# Mutations in a minibinder against a Kordia RES domain-containing protein

The starting design was a 67-residue minibinder directed at a RES domain-containing protein from Kordia, of which the sequence below may be one domain. Everything said here about binding, structures and outcomes alike, was computed rather than measured.

Target: MIVYRVCSSKYSTNISGEGSRKQKNNRWNSFGIPMLYTSDSPALCAVELHQYLPPSFIPENYSLLRIEIPDEDYLVVDASFFDSEKWIDQLTVTQTLGDFFIQENEYLMMKVPSAMISSCFNYLINPNHKDFDKVKIIDSLAFPIQGKLFKK

Starting design: LLDDDAPLLGARDAATGRWRFFAFSGGRVRRFELDADDVLRFRVDDDDDPALERRVLRRARRFLRDR

Predicted complex (target, then binder):
Amino acid sequence: MIVYRVCSSKYSTNISGEGSRKQKNNRWNSFGIPMLYTSDSPALCAVELHQYLPPSFIPENYSLLRIEIPDEDYLVVDASFFDSEKWIDQLTVTQTLGDFFIQENEYLMMKVPSAMISSCFNYLINPNHKDFDKVKIIDSLAFPIQGKLFKK
Amino acid sequence: LLDDDAPLLGARDAATGRWRFFAFSGGRVRRFELDADDVLRFRVDDDDDPALERRVLRRARRFLRDR
């Protein structure tokens, strides 16, 4: 199946999860834990990107990656256990689960609800998993994001 | 830290349909597995905590009834 990732065009061939490893404010991983974040649609990518960029940063030279992933070998986090939106503010909880998913290294992927759009999903991919070579970039396109959508 | 409204995450194996639950207690994650017969198992943090087990099972059964 196809999932989507938006990144700086300088890194459009890099799906190592190194970018998230160097960030402290990721929802599903702690600093030092590599995780590849992908979304189920290009529109969700834009929404998720907006939440992780500095308030005055305008994303120039960004690329949309189309990534093929297996349809199997994943965990599904069930949002019905998240009594409405309470989990969105519990970053330590989601980071601990994501760290555990990577460190156990049992599954290639974890399907999680989006904190930004309820009914949309992100696929979290473990770059250390033995089957990570099944995760393939199909193509890379210029991401046509209007700069004023990212101004705050 | 952990109570009836404390964070409990449920994750289902997409291939087998088996449930895994993650309860947060004492600043640590505790993992439980629930098989097709609602049998709760400890897998990672091998502490005997009957109160936590009852809370996890009650919430998991509530989720399964509402599906």

Three binder strands lay against a largely hydrophobic surface. On the first, P7, L9 and A11 met target V93, L97 and L75, respectively. On the second, F21, F22 and F24 met target F81, F100 and T96, and V29 on the third also touched F100. The binder's helix placed F63 against target F81, while R20 and R31 formed salt bridges with target E106 and E104.

1. L9M+G10A+F24M+R31W was predicted to improve binding and became the current lead. M9 kept target L97 and added F82. Where glycine had only grazed the target, A10 packed against F81 and made a backbone hydrogen bond with D78. M24 reached target V93 as well as T96, and W31 exchanged the E104 salt bridge for packing on F100. Broader hydrophobic contact plausibly helped, but this mutant could not separate the four contributions.

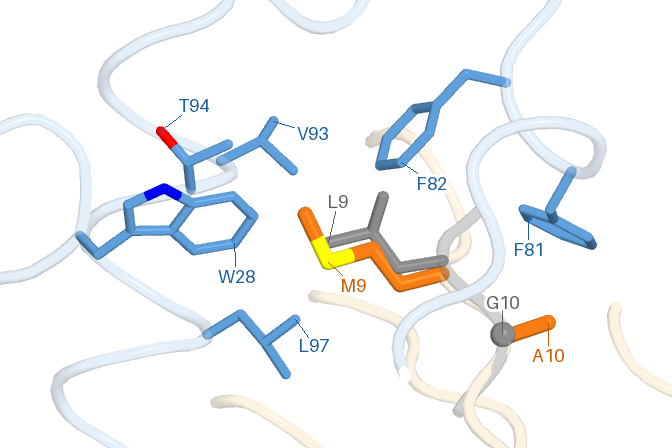
L9M+G10A is shown with old side chains in gray, new ones in orange, and target residues, including F81, F82 and L97, in blue. Dashes in these pictures mark polar contacts in a single prediction; the text counts only contacts that most of the models share.

2. A14T ranked worse than the current lead and was dropped. This loop position kept its packing and backbone pairing with target Y74, and threonine added hydrogen bonds to D73 and the Y74 backbone. Binder A15 also gained target D73, while A11 lost target L75. With so much gained, the contacts did not readily explain the decline.

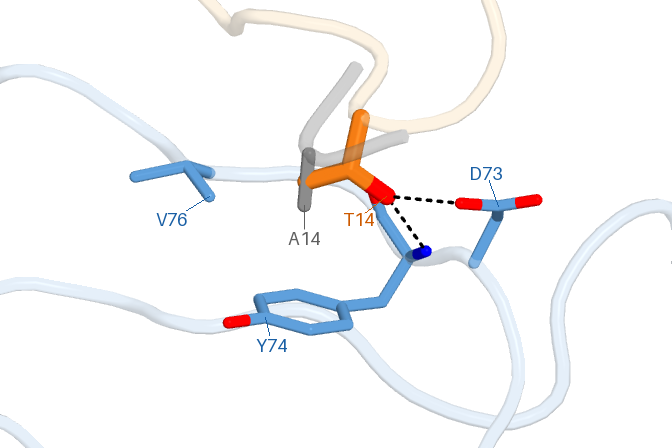
A14T is shown beside target D73, Y74 and V76.

3. The predicted effect of L8I was neutral, so leucine stayed. Both isomers packed from the first strand against target F81, suggesting that this contact tolerated either branching pattern.

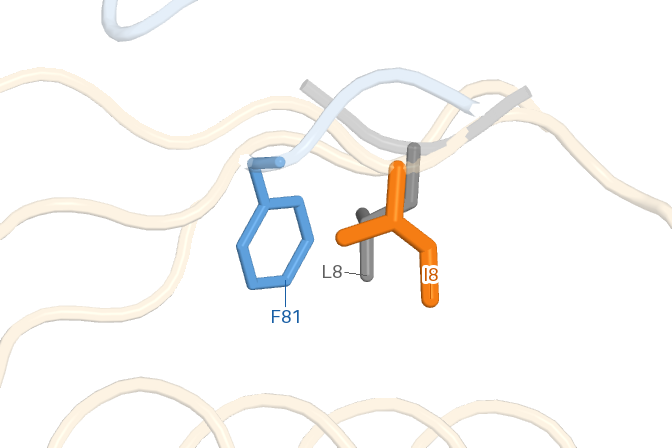
L8I is shown beside target F81.

4. M9F+A10V+F21N+V29T was far inferior by the score and was discarded. The mutant could not be placed reliably on the target, so its contacts were unknown. The replaced residues had covered target F81, F82, T96, L97 and F100. Added bulk at 9 and 10 or added polarity at 21 and 29 may have spoiled that fit.

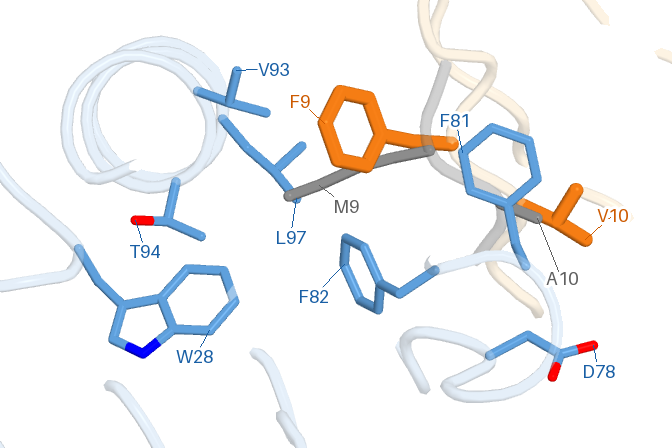
M9F+A10V is shown with target residues including D78, F81, F82 and L97.

5. F42R was expected to help and was carried forward. Neither side chain at this loop position touched the target consistently, although binder L2 gained packing on target V93. Any benefit was presumably indirect.

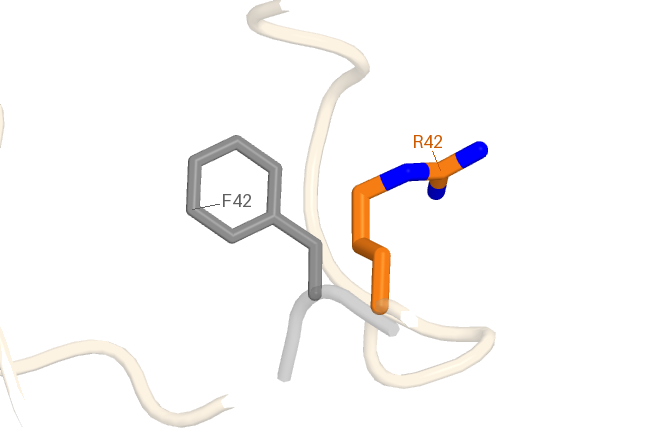
F42R is shown with no target residue near enough to draw.

6. A14T, now made on the current lead containing R42, ranked better and was kept. T14 made the same hydrogen bonds to target D73 and Y74 as in mutant 2, and binder A11 again lost target L75. This time binder D13 took up packing on L75, despite lying near the like-charged target E106, and binder R20 lost target Y107. Compensation by D13 might explain the reversal; the threonine's own bonds, present both times, could not.

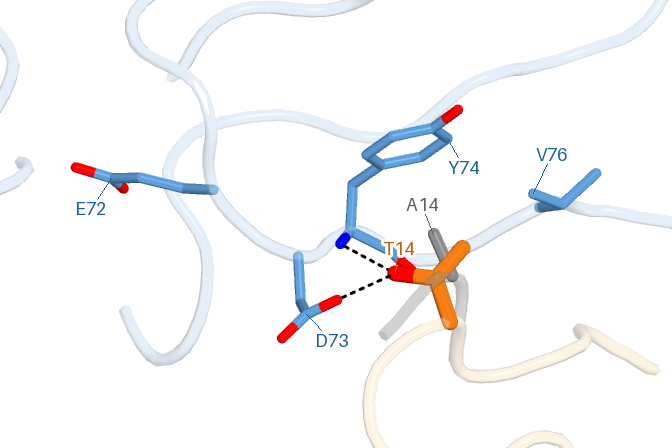
A14T is shown with target E72, D73, Y74 and V76.

7. M9F+R59I was predicted to impair binding severely and was rejected. F9 packed on target V77, V93 and L97, where methionine had met target W28 and L97. In the helix, I59 still touched target F81 but could not supply arginine's hydrogen bond to its backbone. Binder L2 also lost target T92 and T96. Either mutation could have been responsible.

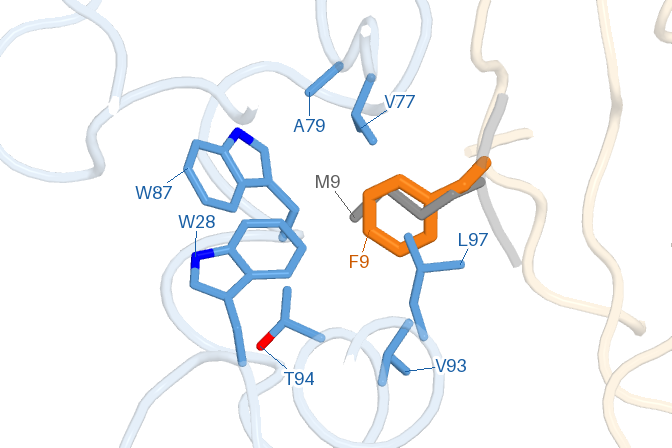
M9F is shown among target residues including W28, V77, V93 and L97.

8. L2Q+F63L ranked far worse, leaving the current lead unchanged. L2 had rested on T92, V93 and T96 of a target helix, whereas the polar glutamine found no lasting partner. F63 had spanned target D78, S80 and F81, but the smaller leucine reached only F81. Binder R59 also lost its hydrogen bond, and R43 its salt bridge to target E104. Reduced packing at either mutated site was a plausible cause.

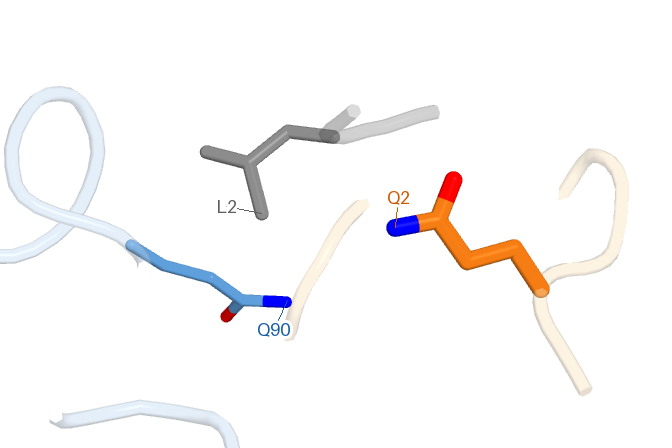
L2Q is shown near target Q90, with the old binder superimposed on the new pose.

9. D5R+V39R was superior by the score and became the current lead. Neither strand position had a persistent target contact before or after. The pair made the binder more positive, which might suit a site bearing several acidic residues, but no direct interaction accounted for the gain.

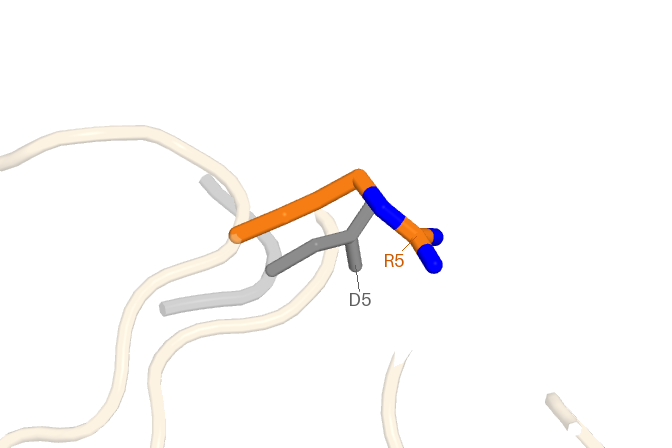
D5R is shown with no target residue within drawing range.

10. For A10I the predicted effect was strongly negative, and alanine was retained. The binder shifted: the backbone hydrogen bond at position 10 moved from target D78 to V76, and its packing on F81 disappeared. Binder L2 and L8 also lost contacts with the target helix. A bulky, branched side chain apparently did not fit where the two backbones approached so closely.

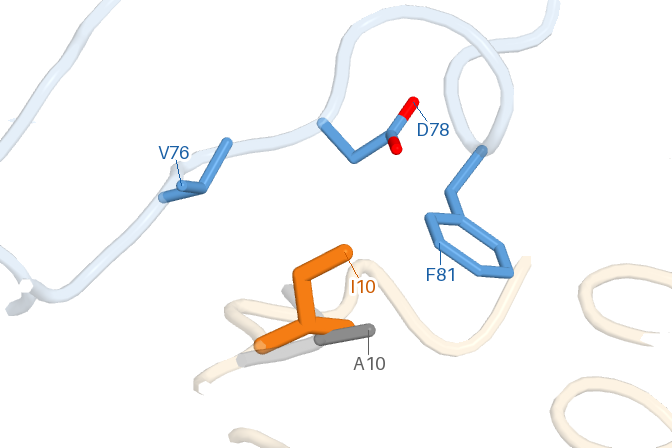
A10I is shown with target V76, D78 and F81, with the old binder overlaid on the new pose.

11. P7L was expected to hurt and was not adopted. Leucine packed on target F81 as proline had, while binder R20 regained target Y107 and D13 lost target L75. These exchanges gave no clear explanation, though proline's rigidity may have helped shape the first strand.

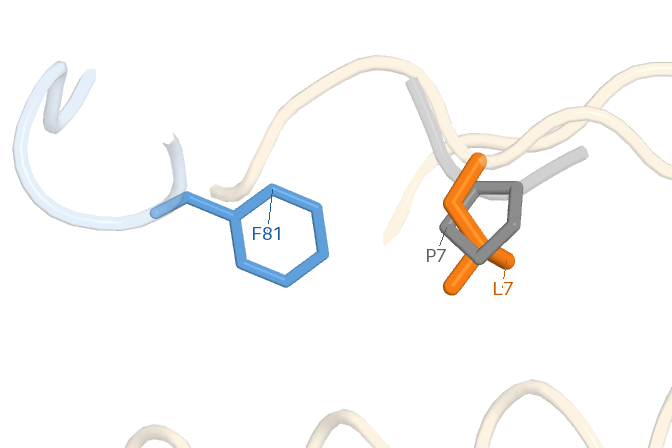
P7L is shown beside target F81.

12. R67I was predicted to impair binding greatly, so arginine remained. The binder's terminal residue had formed a salt bridge with target D78, whereas isoleucine made no stable contact, and binder L8 lost target V93. Removing the charge pair was the simplest explanation.

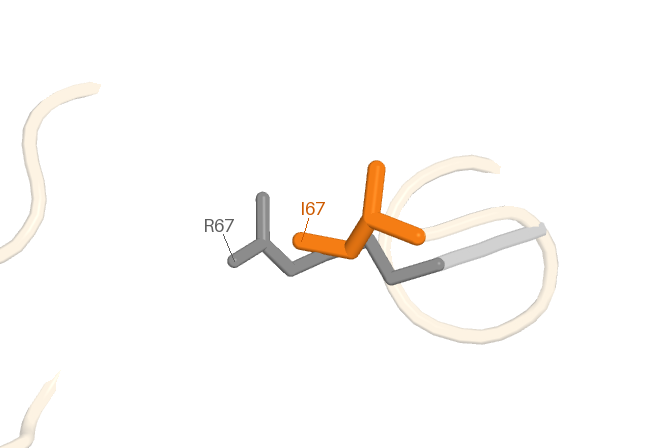
R67I is shown with the old binder overlaid on the new pose and no target residue close enough to draw.

13. P7L+M24L ranked worse and was set aside. L7 only brushed target F81 and F82, where proline had packed on F81, and position 24 stayed marginally in touch with target T96. Binder M9 gained target W28 and W87. Since P7L alone had also ranked worse, M24L could not be judged harmful from this result.

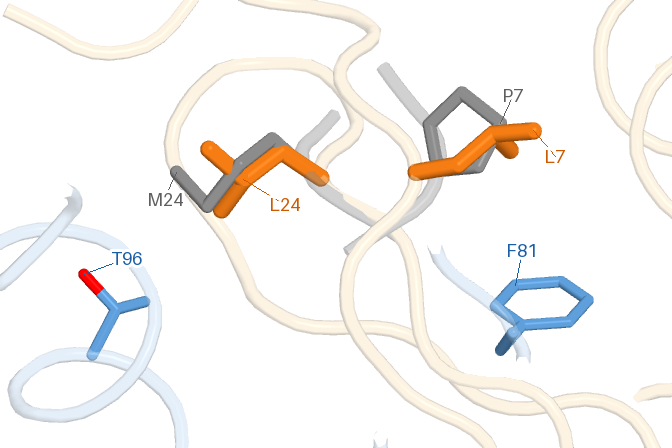
P7L+M24L is shown with target F81 and T96.

14. W31R, a return to the starting residue, was far inferior by the score, and tryptophan stayed. Arginine restored the salt bridge to target E104 at the expense of packing on F100. The binder also shifted, with P7 moving from target F81 to V93 and L97. This suggested that the aromatic contact held the pose better than the charge pair, at least in this background.

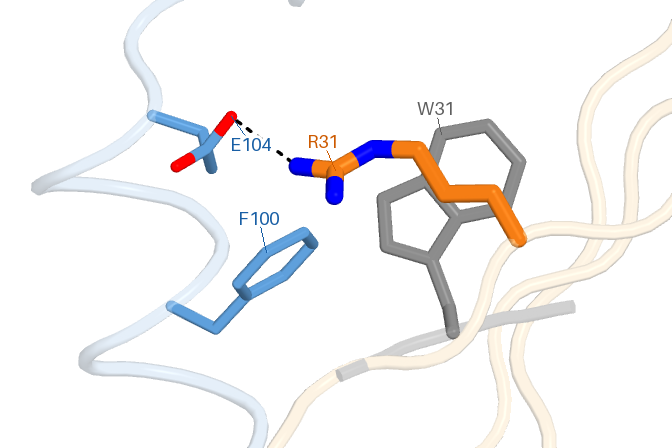
W31R is shown with target F100 and E104.

15. R59L had a strongly negative predicted effect and was rejected. Leucine preserved packing on target F81 but lost the hydrogen bond to its backbone, just as isoleucine had in mutant 7. Made alone, this mutation suggested that hydrophobic contact could not substitute for arginine's polar end.

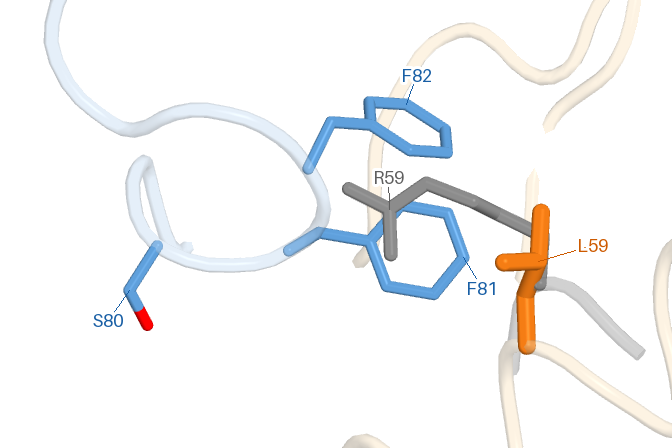
R59L is shown beside target S80, F81 and F82.

16. T14R was expected to hurt considerably, and threonine was retained. Arginine formed salt bridges with target D71 and D73 but gave up every contact with Y74, including the backbone pairing. Binder D13 also lost target L75. Close backbone contact, which both alanine and threonine had allowed, seemed to matter more here than added charge pairs.

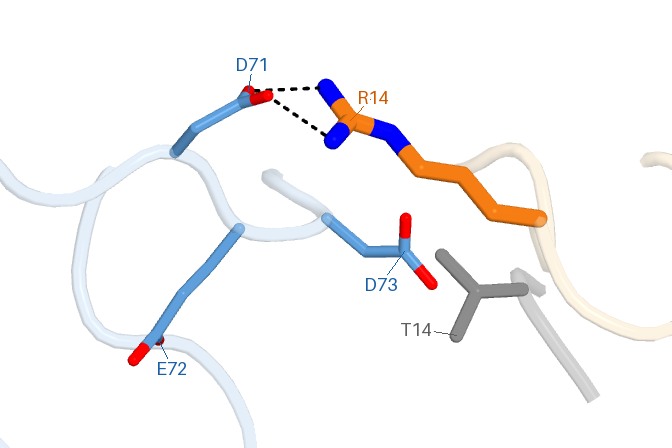
T14R is shown with target D71, E72 and D73, with the old binder superimposed on the new pose.

The best design overall was mutant 9, which carried D5R+L9M+G10A+A14T+F24M+R31W+V39R+F42R. It ranked far better than the starting design, and its interface was predicted with confidence.

Final design: LLDDRAPLMAARDTATGRWRFFAMSGGRVRWFELDADDRLRRRVDDDDDPALERRVLRRARRFLRDR

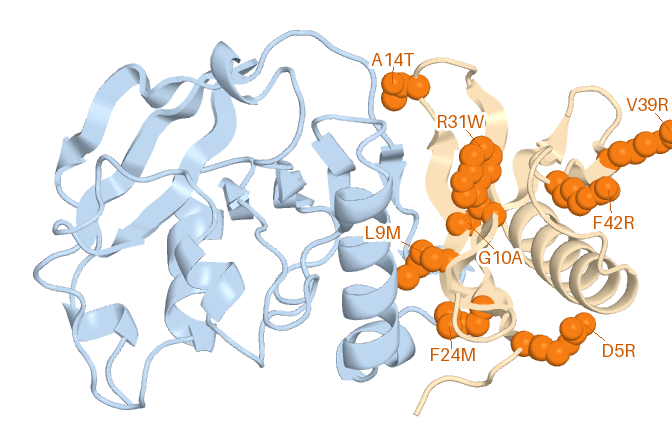
The final complex is shown with the target in pale blue, the binder in pale orange, and side chains that differ from the start as orange spheres.

Against this target, the predictions favored backbone pairing of binder positions 10, 12 and 14 with target D78, V76 and Y74. This went with a small residue at 10 and, depending on background, threonine at 14. They also favored broad hydrophobic coverage: L2 on target T92, V93 and T96; M9 and F22 on L97; P7, F21 and F63 around F81; and V29 and an aromatic W31 on F100. Of these, only P7 and W31 were tested singly. Arginine was preferred at 59, for the target F81 backbone, and at 67, for target D78, and mutants adding arginines away from the interface also ranked better. The predictions argued against bulk at 10, leucine at 7, aliphatic residues at 59 or 67, and salt bridges at 14 or 31 gained at the cost of backbone pairing or aromatic packing.